# Mutating a minibinder against an RHS repeat protein

The target is an RHS repeat domain-containing protein from Escherichia coli.

Target sequence: MGRKTAYEYNDEGDIWHVALPGGYSLYYDYNDAGQLTRLTLPGDQVWQWDYDDKGSMVCLTDPQGRKQQFSYCAQGDLLARIMPGGATWRWSHDAPGNRERSRNAAFLY

Starting binder: QEAADITEAEAQEGGLAFLEVVQRLFSQYENRVRRRLRERGRTPFSPETRESMRENRREFLEVFTKVMVDLFEPLEEQREQ

A model of the two together, with the target as the first chain:
Amino acid sequence: MGRKTAYEYNDEGDIWHVALPGGYSLYYDYNDAGQLTRLTLPGDQVWQWDYDDKGSMVCLTDPQGRKQQFSYCAQGDLLARIMPGGATWRWSHDAPGNRERSRNAAFLY
Amino acid sequence: QEAADITEAEAQEGGLAFLEVVQRLFSQYENRVRRRLRERGRTPFSPETRESMRENRREFLEVFTKVMVDLFEPLEEQREQ
């Protein structure tokens, strides 16, 4: 295919569709706050993101339906990341400033 | 260091794992911005602040999209070339 990739944007200025050569597509869906909630890749590989009322990502779902879950303290700092098999990374936030990190986890904010 | 260890392991699972990690890191960035604004007493967010956050998200998605296109364009070219 000699055609170029085409990019399409919605009225908000956010990308919603990429047309690849050969008839393949990427699709982007957003919630009312403008956050990405779904990405559809070739072969119906769908990634999904769910957010809480504060805008923090609380769930990530891969194309096989496997979920990672995230919880946060009242200040918005990550407390836990729960992997699909139940393995859990935890962070301790004992003081104002939210600078503590556990040895088993990335500093996620 | 800790972020690098997790990111490297997830990136070695392939391009889709990389996309998951990058989106997660961007969500962390957005949470940090919101927290700084709350600490300065700038909540609820003004329309100007919400627009700035949306613009930052658009810039992130443009970069993110270029990476995804690069992951999938070789499949297209292999089929045609």
């Amino acid at each position: 295919m000699g055609r170029k990739t085409a990019y399409e944007y919605n009225d908000e200025g956010d990308i919603w569709h990429v047309a690849l050569p050969g008839g393949y597509s990427l699709y982007y869906d957003y919630n009312d706050a403008g956050q990405l909630t779904r990405l559809t890749l070739p072969g119906d590989q769908v990634w999904q993101w769910d957010y809480d009322d504060k805008g923090s990502m609380v769930c990530l779902t891969d194309p096989q339906g496997r979920k990672q879950q995230f919880s946060y303290c009242a200040q918005g700092d990550l407390l836990a990341r729960i992997m699909p098999g139940g393995a859990t990374w935890r962070w301790s936030h004992d003081a104002p400033g939210n600078r503590e990190r556990s040895r088993n986890a990335a500093f996620l904010y | 260091q800790e972020a690098a260890d997790i990111t490297e392991a997830e990136a070695q699972e392939g391009g889709l794992a990389f996309l998951e990690v990058v989106q997660r890191l961007f969500s962390q960035y957005e949470n940090r911005v919101r927290r700084r604004l709350r600490e300065r007493g700038r909540t609820p967010f003004s329309p100007e602040t919400r627009e700035s956050m949306r613009e930052n998200r658009r810039e992130f998605l443009e970069v993110f999209t270029k990476v995804m296109v690069d992951l999938f364009e070789p499949l297209e070219e292999q089929r045609e070339q």

The structures and binding effects described here, however plausible, are computed rather than measured.

1. Does R57E+F72M raise predicted affinity? No, it lowers it, so the starting binder remains the baseline. In binder helix 3, R57 hydrogen-bonds to the target's G34 backbone, and F72 rests on target L26, L41 and P42. The candidate cannot be placed reliably on the target, so its contacts are unknown. Either the reversed charge or the lost ring could be responsible.

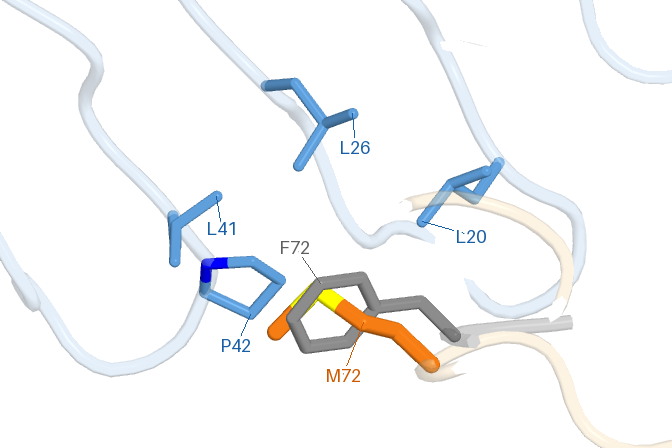
F72M near target L26, L41 and P42, with the old side chain gray, the new one orange and target residues blue. Throughout, dashed lines are the polar contacts of just the one model drawn; only those that persist from model to model count as bonds in the text.

2. Is L16Y+T65L+E76M expected to damage binding? Yes, severely. L16 in binder helix 2 touches target W47. In helix 3, T65 hydrogen-bonds to target Y28, and E76 lies against target L20, P21 and Y24. No dependable binding arrangement emerges. Leucine may be too bulky at position 65, but its effect is not isolated.

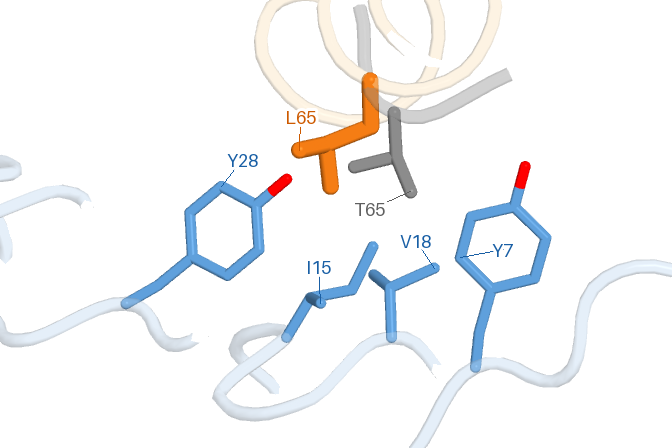
T65L with target Y7, I15, V18 and Y28.

3. Which is predicted to bind more strongly, L16A+R58Y or the baseline? The baseline, by far. R58 in binder helix 3 forms a salt bridge with target D14 and a hydrogen bond to the target's E12 backbone. Tyrosine lacks that charge, while alanine at 16 offers target W47 less surface. Either loss could matter, though the candidate's placement is uncertain.

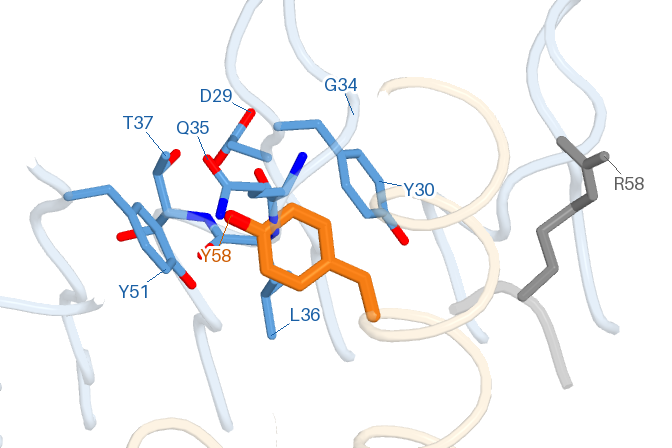
R58Y, overlaid on the baseline's pose, with target Y30, G34, Q35 and L36.

4. True or false: R32A+E62N+E80L weakens predicted binding? False, it strengthens it, and this candidate becomes the baseline. In binder helix 2, R32 only grazes target Y109, and A32 makes no lasting contact. In helix 3, N62 gains a glancing contact with target Y9, while position 80 stays unengaged. Binder M68 also loses target L39. These contacts do not explain the gain.

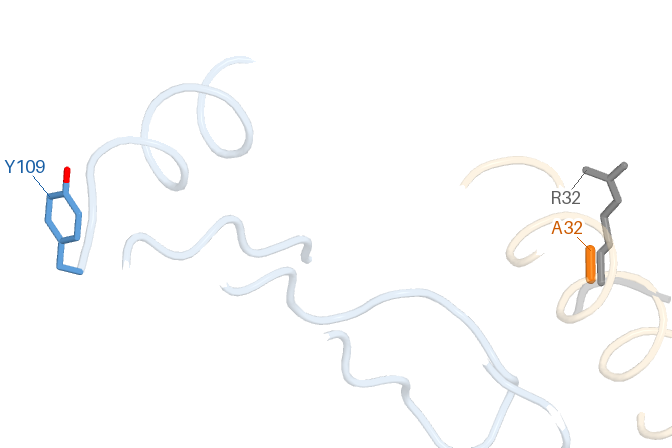
R32A beside target Y109.

5. Does R24I+L37A+E76S increase modelled affinity? No, it stays about the same, and the baseline stands. In binder helix 2, I24 removes a positive charge near target R81 but gives up target M57 and F70. S76 hydrogen-bonds to the target's P21 backbone, and position 37 has no stable contact either way. The binder shifts, and gains and losses may cancel.

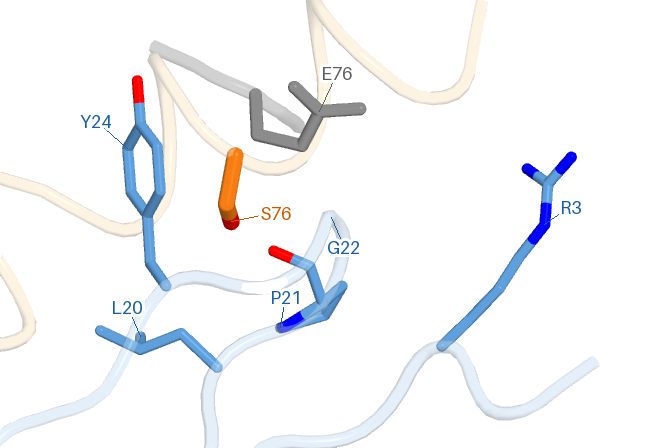
E76S with target L20, P21, G22 and Y24.

6. Does R58N+M68Y+V69M harm predicted binding? It does, greatly. In the baseline's helix 3, M68 meets target L41, and V69 meets target T5, Y7 and L20. Larger residues might crowd this surface, and N58 cannot keep the salt bridge to target D14. The modelled complex is too uncertain to separate these explanations.

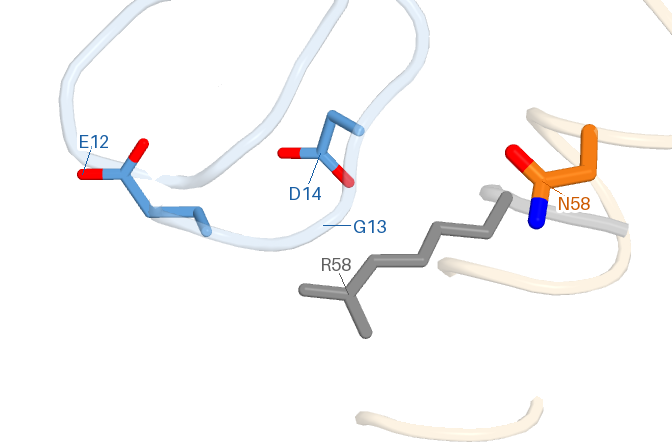
R58N near target E12, G13 and D14.

7. How does S27A+R57E rank against the baseline? The baseline is predicted to bind more strongly. S27 in binder helix 2 touches target M57, while R57 hydrogen-bonds to the backbone of target A33 and G34. The new contacts cannot be assigned. Both candidates containing R57E fare worse, plausibly because glutamate cannot donate those hydrogen bonds.

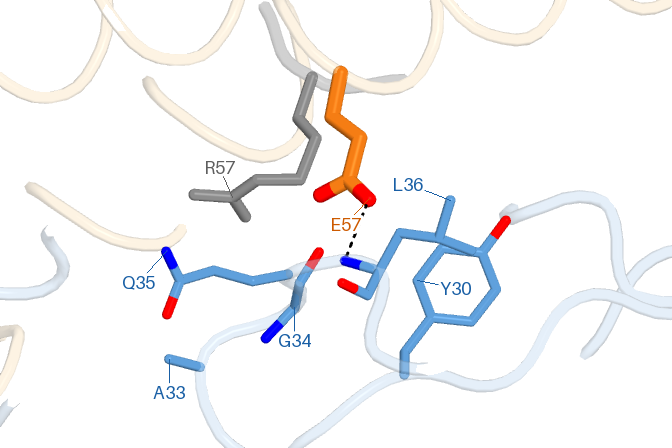
R57E with target A33, G34 and Q35.

8. Is it true that Q23M+M68I makes a weaker binder? No, predicted binding improves, and both mutations join the baseline. In binder helix 2, M23 keeps glutamine's contact with target W49 and adds target L36. I68 touches target L26 in place of L41. Both plausibly suit this hydrophobic surface, although contacts with target W47 and L39 are lost elsewhere. Neither can take sole credit.

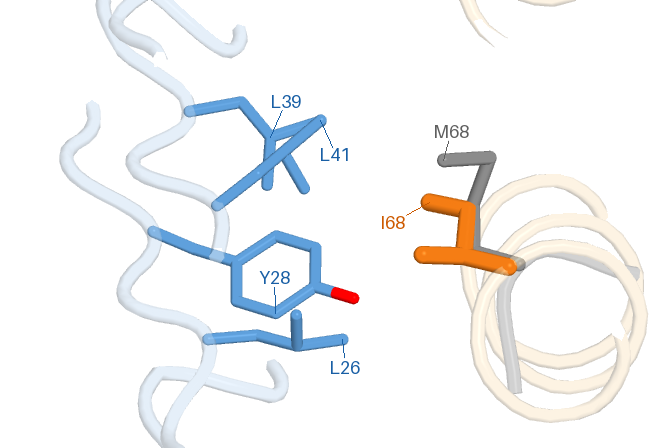
M68I among target L26, Y28, L39 and L41.

9. Does R58H+E73Y bring a gain in affinity? No, computed affinity falls. Binder H58 touches target Y9 and still bonds to the target's G13 backbone, but loses the salt bridge to D14. In helix 3, Y73 trades a hydrogen bond to target T5 for packing against target L20 and P42. The added packing apparently does not repay the lost polar interactions.

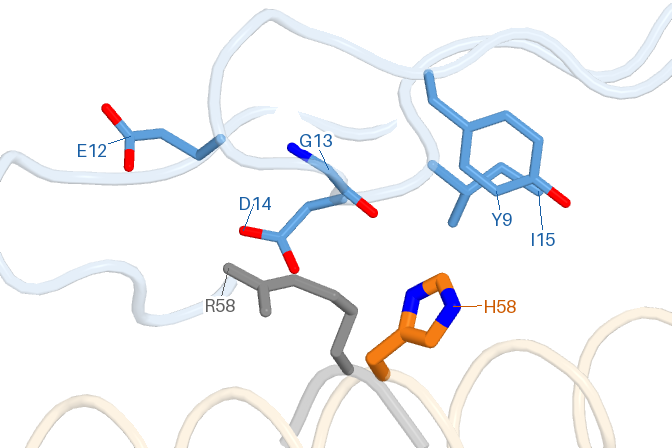
R58H with target Y9, E12, G13 and D14.

10. Does R24I+T65A damage binding? It does not; predicted binding improves, making this the new baseline. Binder I24 rests on target F70, with no like charge facing target R81. A65 loses target Y7 but retains I15 and Y28, hydrogen-bonding to the latter through its own backbone as the binder shifts. Reduced repulsion and a closer fit may both help. Since candidate 5 carries R24I without a gain, that mutation's value remains uncertain.

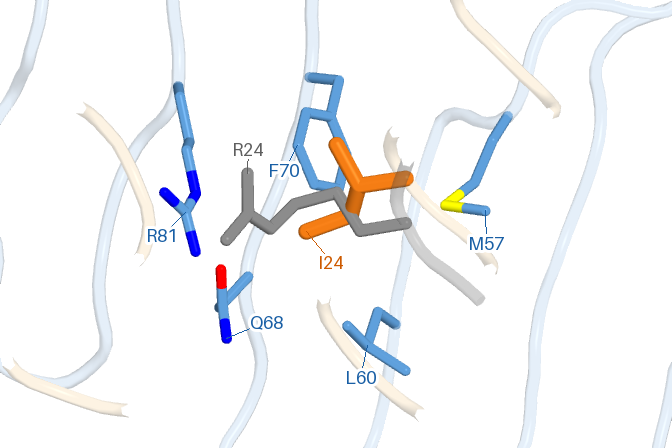
R24I near target M57, F70 and R81.

11. Which should bind more tightly, Q28M+K66R+Q81N or the baseline? The prediction favors the baseline. In binder helix 3, R66 keeps lysine's contacts with target Y7 and I15 and adds a hydrogen bond to target Y9. Binder position 28 only skims the target, and terminal position 81 stays free. Binder loop residue F45 loses target K54, but the contacts offer no clear cause.

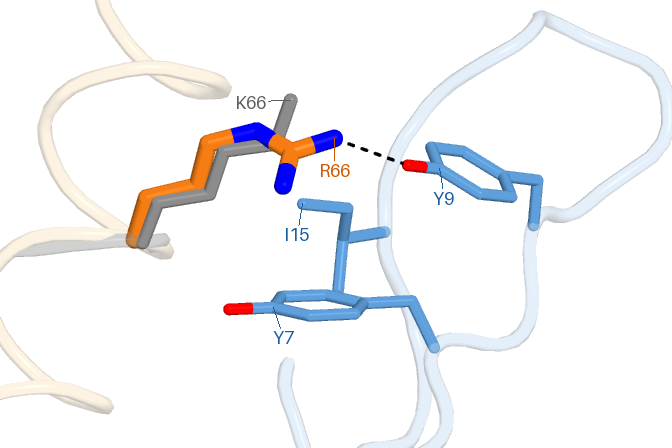
K66R with target Y7, Y9 and I15.

12. True or false: E13R+A32R weakens modelled binding? True. Neither binder position, in helices 1 and 2 respectively, holds a target contact before or after. Elsewhere, binder F45 loses target K54, while binder R54 gains a salt bridge to target E12. The effect may be indirect, perhaps arising from the added positive charge.

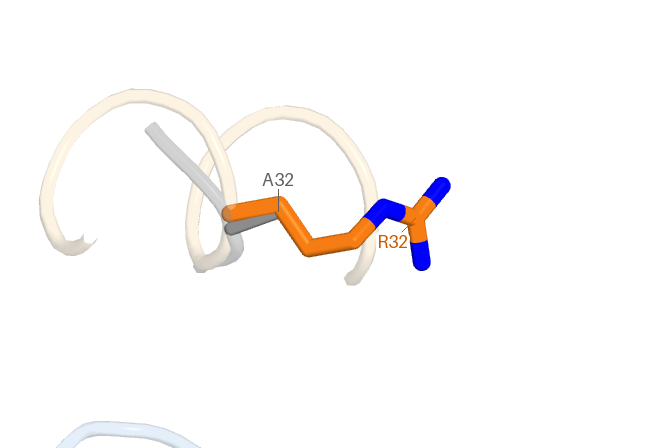
A32R, with no target residue near enough to draw.

13. Does A32R+L61T improve predicted affinity? No, it reduces it sharply. L61 in binder helix 3 nestles against target Y30 and L36. T61 keeps Y30, loses L36 and hydrogen-bonds to target D14, which loses its salt bridge with binder R58. A polar residue probably suits this site poorly, though R32, still out of contact, may share the blame.

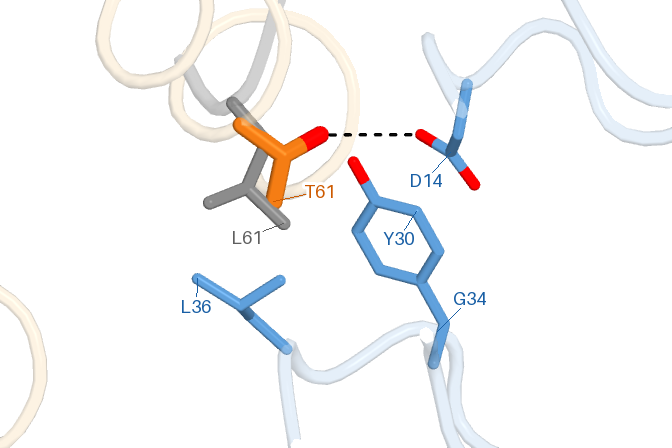
L61T with target D14, Y30 and L36.

14. Does E20T+F72Y impair binding? Yes, predicted binding suffers. In binder helix 2, T20 retains target L60 but loses glutamate's hydrogen bond to target Q68, perhaps because it is too short. Y72 keeps phenylalanine's contacts with target L41 and P42, although its hydroxyl may be unwelcome on that nonpolar patch.

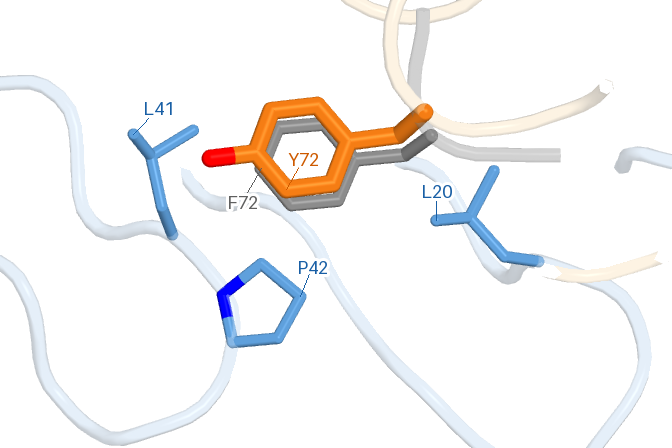
F72Y beside target L20, L41 and P42.

15. Which has the higher computed affinity, E20H+K66F+R79F or the baseline? The baseline, by a wide margin. Binder H20 lies against target W47 and L60, without the bond to Q68. F66 keeps target Y7 and I15, and position 79 in helix 3 stays off the interface. The lost hydrogen bond may matter, as may replacing charged residues with aromatic ones.

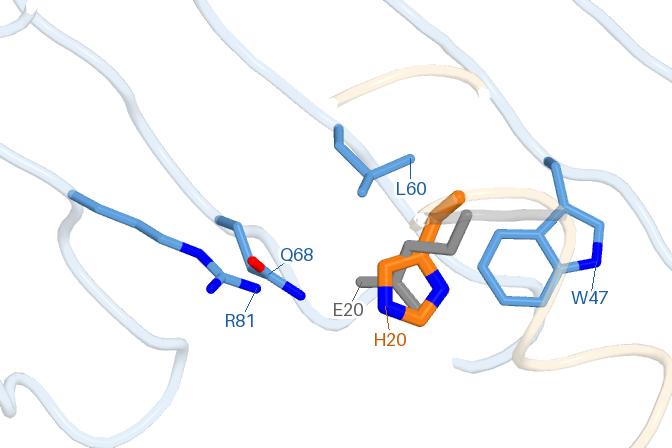
E20H with target W47, L60, Q68 and R81.

16. True or false: S27G+F72Y lowers expected affinity? True, and the drop is large. Binder G27 loses target M57, Y72 keeps target P42 but loses L41, and the binder shifts. Glycine may loosen helix 2, though tyrosine's contribution cannot be separated out.

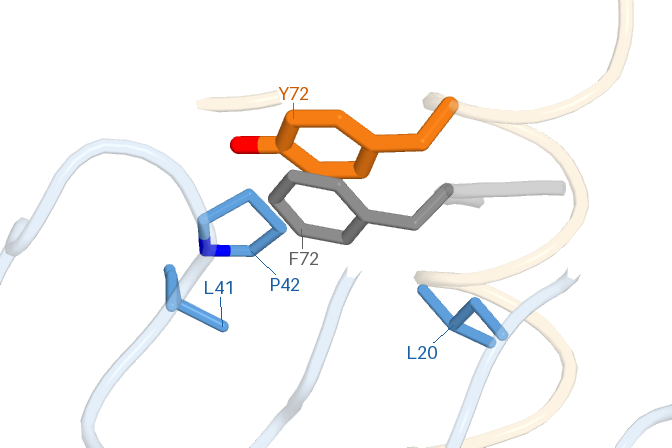
F72Y near target L20, L41 and P42.

The best design overall is candidate 10, carrying Q23M+R24I+R32A+E62N+T65A+M68I+E80L. It is predicted to bind far better than the start, with a confidently modelled interface.

Final binder: QEAADITEAEAQEGGLAFLEVVMILFSQYENAVRRRLRERGRTPFSPETRESMRENRREFLNVFAKVIVDLFEPLEEQRLQ

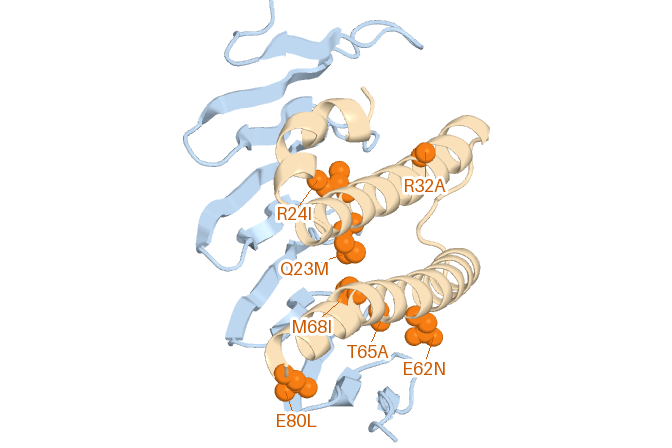
The final complex, with the target pale blue, the binder pale orange and mutated side chains as orange spheres.

The predictions favor a binder whose helices 2 and 3 lay nonpolar side chains across the target's strands. M23 meets target L36 and W49, I24 meets target F70, L61 meets target Y30 and L36, I68 meets target L39, and F72 meets target L41 and P42. Small A65 fits against target I15 and Y28.

Around that core, they favor polar anchors: R58 for target E12 and D14, R57 for the target backbone at A33, and E20 for target Q68. They disfavor replacing these anchors, putting polar residues at binder positions 61 or 72, leucine at 65 or glycine at 27, and restoring arginine at 32. Because every candidate combines mutations, each single-position preference remains an inference.